Scientist: What is the target, and where is the site?

Colleague: It is a TonB C-terminal domain-containing protein from Flavobacteriales, possibly just one domain of it. The site combines a helical surface with nearby strands and loops. Structures and binding outcomes alike come from computer predictions, with nothing measured.

Scientist: The target sequence is: MKALTLTLSLFIAQFAFGQQIYTGDQVDQHAIYPKNCEKEKSVKDCFSKSISVDLGDLMGDVAEQFKEKSYVTRVNFVINEDGSISDIRSSTNDEFGQKTAKVLEMVFAKNELSDKKIQPAVLNGKNVKMSYSLPVRLQNM

Our starting nanobody is: EVQLVESGGGLVQAGGSLRLSCVASGIISKKHTLAWYRQPPGNERDWVATIYDRFTSDADSVKGRFTVSRDNAKNTLYLQMNSLEPEDTATYYCWDNNRKIWGQGTLVTVSS

A model of the two together, with the target as the first chain:
Amino acid sequence: MKALTLTLSLFIAQFAFGQQIYTGDQVDQHAIYPKNCEKEKSVKDCFSKSISVDLGDLMGDVAEQFKEKSYVTRVNFVINEDGSISDIRSSTNDEFGQKTAKVLEMVFAKNELSDKKIQPAVLNGKNVKMSYSLPVRLQNM
Amino acid sequence: EVQLVESGGGLVQAGGSLRLSCVASGIISKKHTLAWYRQPPGNERDWVATIYDRFTSDADSVKGRFTVSRDNAKNTLYLQMNSLEPEDTATYYCWDNNRKIWGQGTLVTVSS
């Protein structure tokens, strides 16, 4: 009776956590950003550089809306087991953060239309969800 | 046949500052995506920071200490490095993402 109840409770607790989301340090292989990062020795660094480039390409109009010396946010998202992106949000509850997150949505929409697919992270031979965070700074001076 | 030439490396005490420069022999526009990388002795080349126009992003390992900037009139990319630590010892390379070219590198040594 107690052993059966304990086993059921452990099973329910694991199920109640839903799908586990890992950080890049917890996976065997970091997610790979399309297209040239497959050949890089550090796919993690290539991911960071490449997404910052794609974000920067679309951020031009945002720069014109923001006149202070500088702005800082982080954008966060989840790379799913199929390489799709979810949970895009900014770390700051301000207009710069919100607009930066919207531009990142546009980056991923553009990538999908161009057949640029992220390869998901791998842990123990299986595709897993991986969280990602990218700092973004606008410097006007 | 554009070339990138880094300068400003050298020996500095921990806690000190350096400013690196990367001069391009051709025109860079605000639409060029430029980056700094570093290669610690015996290790892989690591991304440090990226700049597109006035937008920058940087690696967590250097957050708050390094500032990337550019002067397009001079075809120059800069890296201002403050609060240097011995772990920042590396050869620093600039990268033009549009042309897919590297600079030759400049050595930074941070002593304790």

Numbering runs sequentially along each chain, without an antibody scheme. Each mutant is compared with the parent, the best design so far. What do Y52M and S57D, both in CDR2, do?

Colleague: They give a predicted loss. Neither this mutant nor the starting design has a reliable placement on the target, so contacts cannot explain it.

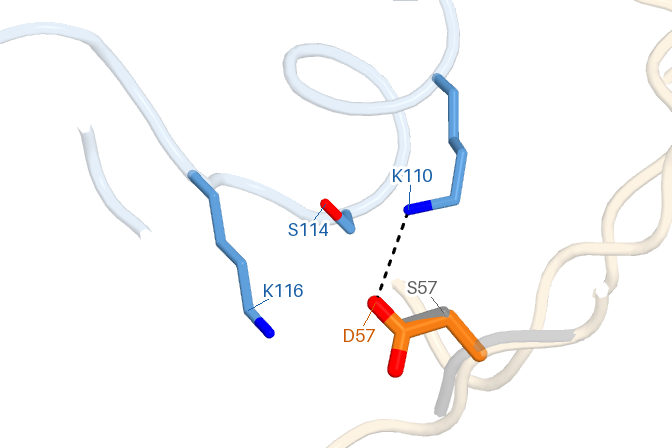
S57D near target Lys110, Ser114 and Lys116, with the old binder laid onto the new pose; old side chains are gray, new ones orange and target residues blue. Throughout, dashed lines are the polar contacts of just the one model drawn; some don't hold up in repeat predictions, and the text doesn't count them.

Scientist: How about Y52W, T56R and D58N in the same loop?

Colleague: Predicted binding is reduced. The placement is still uncertain, and the three substitutions cannot be judged separately.

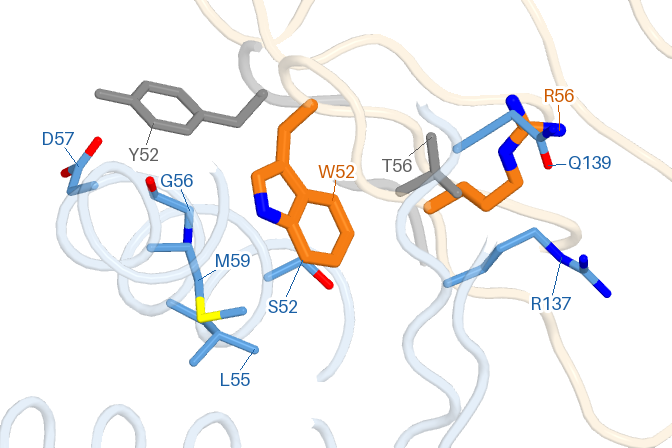
T56R and Y52W, with target Ser52, Asp57, Met59, Arg137 and Gln139.

Scientist: And R54Q with D58E, also in CDR2?

Colleague: The modelled interaction gets weaker. The binder loses a positive charge and lengthens an acidic side chain, but there is no trustworthy pose to interpret. The starting design remains the parent.

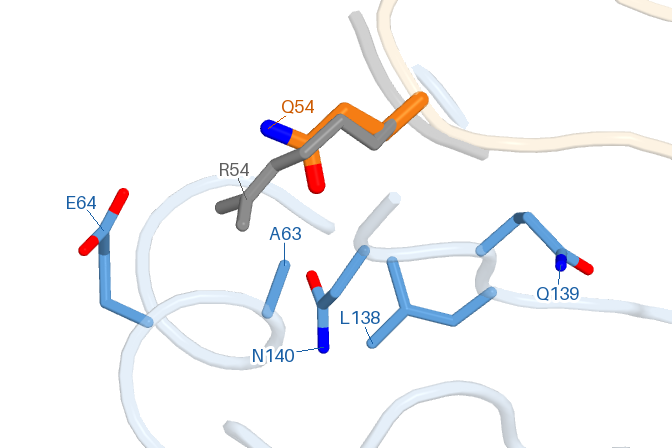
R54Q, with target Ala63, Glu64, Leu138, Gln139 and Asn140.

Scientist: What about F55M in CDR2 with N97D in CDR3?

Colleague: That is a predicted gain, and it becomes the parent. A credible pose now appears. Binder Met55 rests against target Gly56, Met59 and Leu138, a nonpolar patch suited to a flexible hydrophobic chain. Binder Asp97 forms a salt bridge with target Lys49. Either substitution, or both, could be responsible.

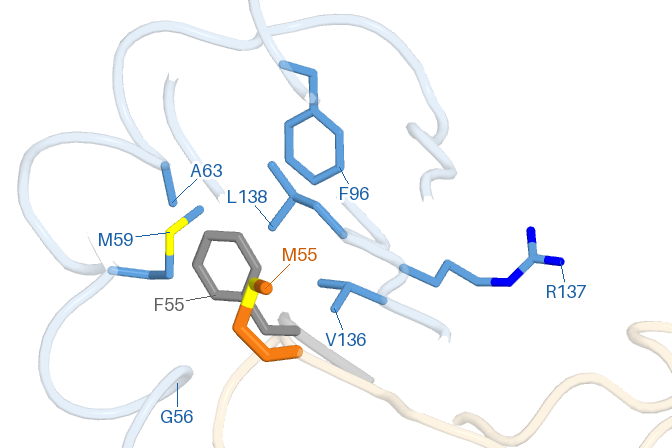
F55M, with target Gly56, Met59, Ala63 and Leu138.

Scientist: What does W95D do in CDR3?

Colleague: Predicted binding is improved, so Asp95 is kept. Binder Trp95 only grazes target Lys49, and the aspartate has no consistent contact here. Elsewhere, binder Tyr37 gains a hydrogen bond to that lysine, and binder Trp47 packs against it while losing a backbone hydrogen bond to target Asp45. Binder Arg54 also meets target Ala63. Removing the bulky ring may let neighbours settle around the lysine, with a favorable charge nearby.

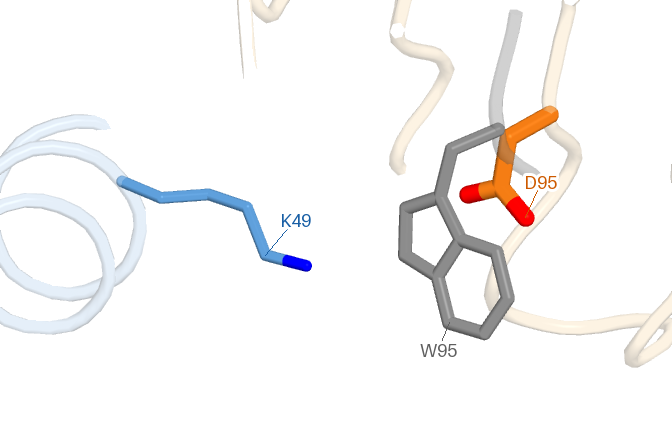
W95D, with target Lys49.

Scientist: Back in CDR2, what about R54Y with S57R?

Colleague: They bring a large predicted loss. In the parent, binder Arg54 forms a salt bridge with target Glu64, packs against Ala63 and Leu138, and hydrogen-bonds to Asn140 and, backbone to backbone, Gln139. Binder Ser57 hydrogen-bonds to target Ser52 and the Pro135 backbone. The mutant can no longer be placed reliably, and the blame cannot be divided.

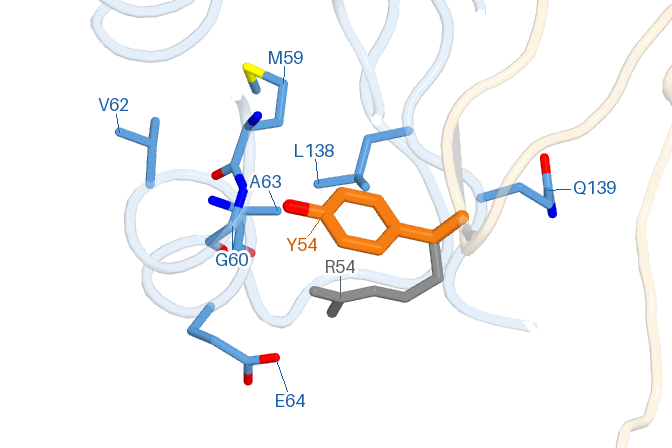
R54Y, with the mutant laid onto the parent's pose beside target Ala63, Glu64, Leu138 and Gln139.

Scientist: And R54N alone?

Colleague: The modelled interaction gets much weaker. Binder Asn54 keeps contacts with target Leu138, Gln139 and Asn140, even adding a hydrogen bond to the Gln139 backbone. However, it loses target Glu64 and Ala63, and binder Ser69 leaves target Gln139. Arginine's reach and charge probably supply something a short, neutral amide cannot.

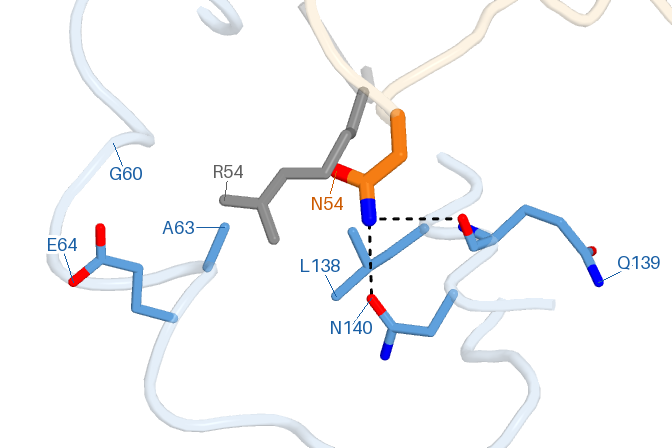
R54N, with target Ala63, Glu64, Leu138, Gln139 and Asn140.

Scientist: What happens with T56I, further along CDR2?

Colleague: Predicted binding is reduced. Binder Ile56 retains the backbone hydrogen bond with target Arg137 and adds packing against Arg137 and Gln139. Elsewhere, binder Trp47 and Thr50 lose packing on target Lys49, while binder Asp95 and Asp97 gain contacts with it. Binder Trp47 regains its bond to target Asp45, and binder Arg54 leaves target Ala63. The extra bulk may cost more in rearrangement than it earns locally.

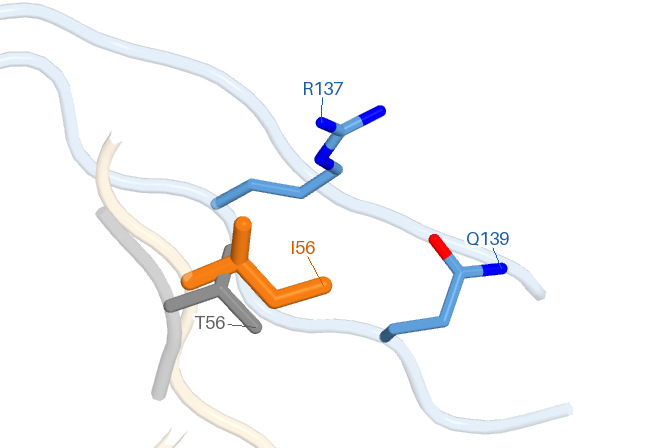
T56I, with target Arg137 and Gln139.

Scientist: And T56S?

Colleague: This one yields a predicted gain and is carried forward. The backbone bond to target Arg137 persists. Binder Val68 gains a backbone hydrogen bond to target Gln139, while binder Ser69 loses its packing there and binder Ser57 loses its bond to target Ser52. Since position 56 binds through its backbone, a small, unbranched side chain may fit more easily beside the target strand.

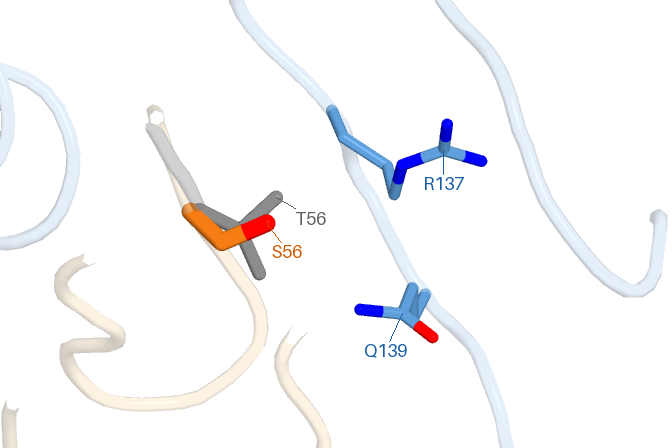
T56S, with target Arg137 and Gln139.

Scientist: What about S57F in CDR2 with D95W in CDR3?

Colleague: Predicted binding is greatly reduced. Binder Phe57 trades serine's bond to the target Pro135 backbone for packing against target Ser52, Leu55, Gly56, Leu134 and Val136. Binder position 95 has no stable contact before or after. Meanwhile, binder Tyr37 and Thr50 lose contacts with target Lys49, binder Tyr52 leaves target Val53, and binder Asp46 approaches the like-charged target Asp45. Those costs may outweigh the new packing.

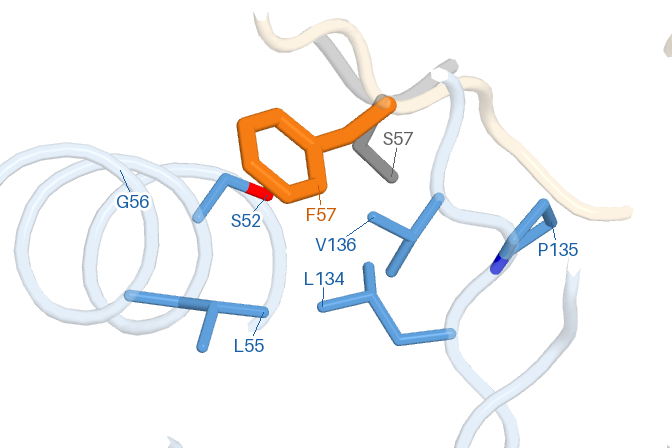
S57F, with target Ser52, Leu55, Gly56, Leu134, Pro135 and Val136.

Scientist: And S57F by itself?

Colleague: It also gives a large predicted loss. The bond to target Pro135 disappears, and the ring meets only target Ser52 and Val136. Binder Asp95 gains a salt bridge to target Lys49, but binder Thr50 loses its packing there, and binder Asp60 loses its bridge to target Lys44. This parent seems to accommodate the ring poorly.

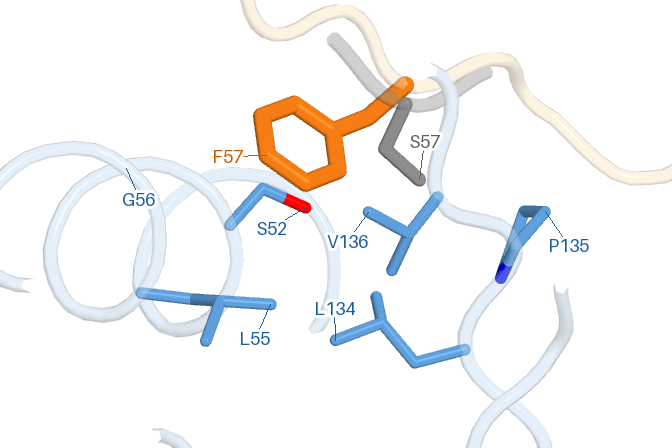
S57F, with target Ser52, Pro135 and Val136 among the surrounding residues.

Scientist: What if Y52R, M55I and S57F come together in CDR2?

Colleague: The modelled interaction gets stronger, making this the parent. Binder Tyr52 packs against target Val53, Gly56 and Asp57 and hydrogen-bonds to the last; Arg52 concentrates on that aspartate, with packing and a salt bridge. Binder Ile55 keeps target Met59 and Leu138 and exchanges Gly56 for Ala63. Binder Phe57 gives up serine's hydrogen bond to cover target Ser52, Leu55, Gly56, Leu134 and Val136.

The pose also shifts. Binder Ala35 and Tyr37 now pack against target Lys49 in place of binder Thr50, though the bridge to target Lys44 is lost and binder Asp46 nears target Asp45. The accompanying substitutions may let the ring fit, but the credit belongs to the combination.

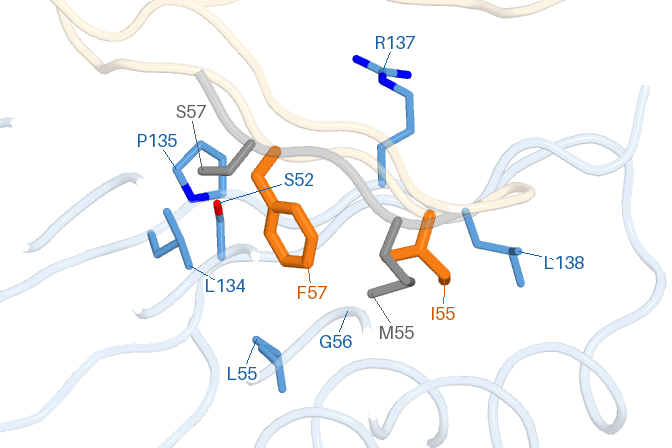
M55I and S57F, with target Ser52, Leu55, Gly56, Leu134 and Leu138.

Scientist: What does T33I do in CDR1?

Colleague: The result is a predicted loss. Binder Thr33 just brushes target Val53 and Asp57, whereas Ile33 packs against that valine. These contacts do not explain the loss.

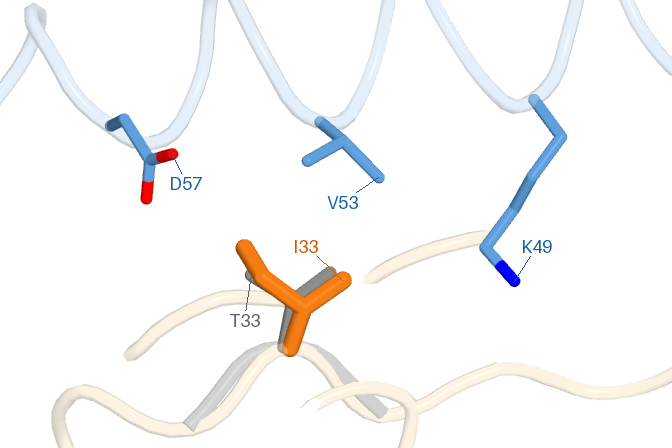
T33I, with target Lys49, Val53 and Asp57.

Scientist: How does I55F fare in CDR2?

Colleague: Predicted binding is sharply reduced. Both side chains contact target Met59, Ala63 and Leu138, so the partners alone offer no explanation. The larger, rigid ring may fit that patch badly.

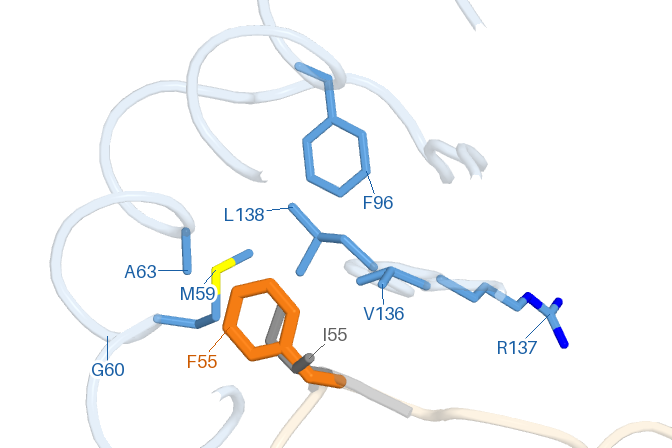
I55F, with target Met59, Ala63, Phe96 and Leu138.

Scientist: And I55L?

Colleague: The modelled interaction gets weaker. Binder Leu55 keeps target Met59 and Leu138 but loses Ala63, and binder Tyr37 stops packing against target Lys49. Leucine matches isoleucine in size, so the position of the branch probably matters.

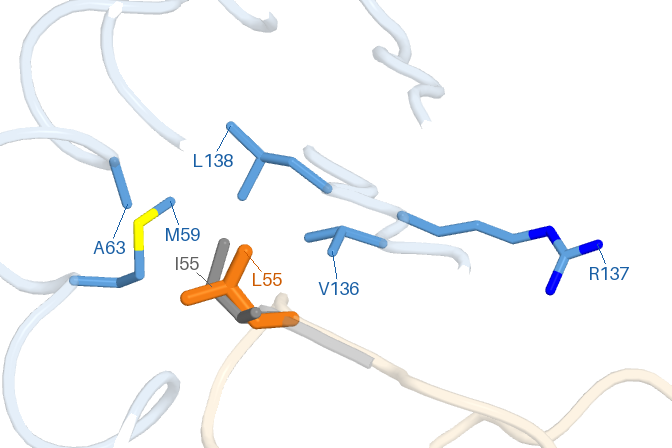
I55L, with target Met59, Ala63 and Leu138.

Scientist: Which design comes out best overall?

Colleague: The one carrying Y52R, F55I, T56S, S57F, W95D and N97D. It has a confidently modelled interface and a large predicted gain over the start.

Its sequence is: EVQLVESGGGLVQAGGSLRLSCVASGIISKKHTLAWYRQPPGNERDWVATIRDRISFDADSVKGRFTVSRDNAKNTLYLQMNSLEPEDTATYYCDDDNRKIWGQGTLVTVSS

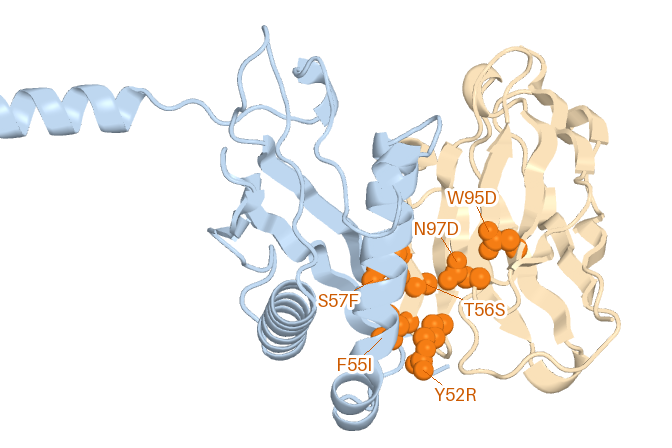
The whole final complex, with the target pale blue, the binder pale orange and side chains that differ from the start as orange spheres.

Scientist: So what does this target want from a binder?

Colleague: The predictions favor a CDR2 that joins charge pairing to well-fitted hydrophobic packing. Binder Arg52 and Arg54 meet target Asp57 and Glu64. Isoleucine at 55 suits target Met59, Ala63 and Leu138, while a small serine at 56 pairs its backbone with target Arg137. Phenylalanine at 57 is favored only alongside binder Arg52 and Ile55. The other focus is target Lys49, which in the final design has salt bridges to binder Asp95 and Asp97 and is flanked by binder Ala35, Tyr37 and Trp47.

The predictions disfavor replacing binder Arg54, putting phenylalanine or leucine at 55, or putting isoleucine at 33 or 56. Extra local packing is not enough, so judge each substitution across the whole interface.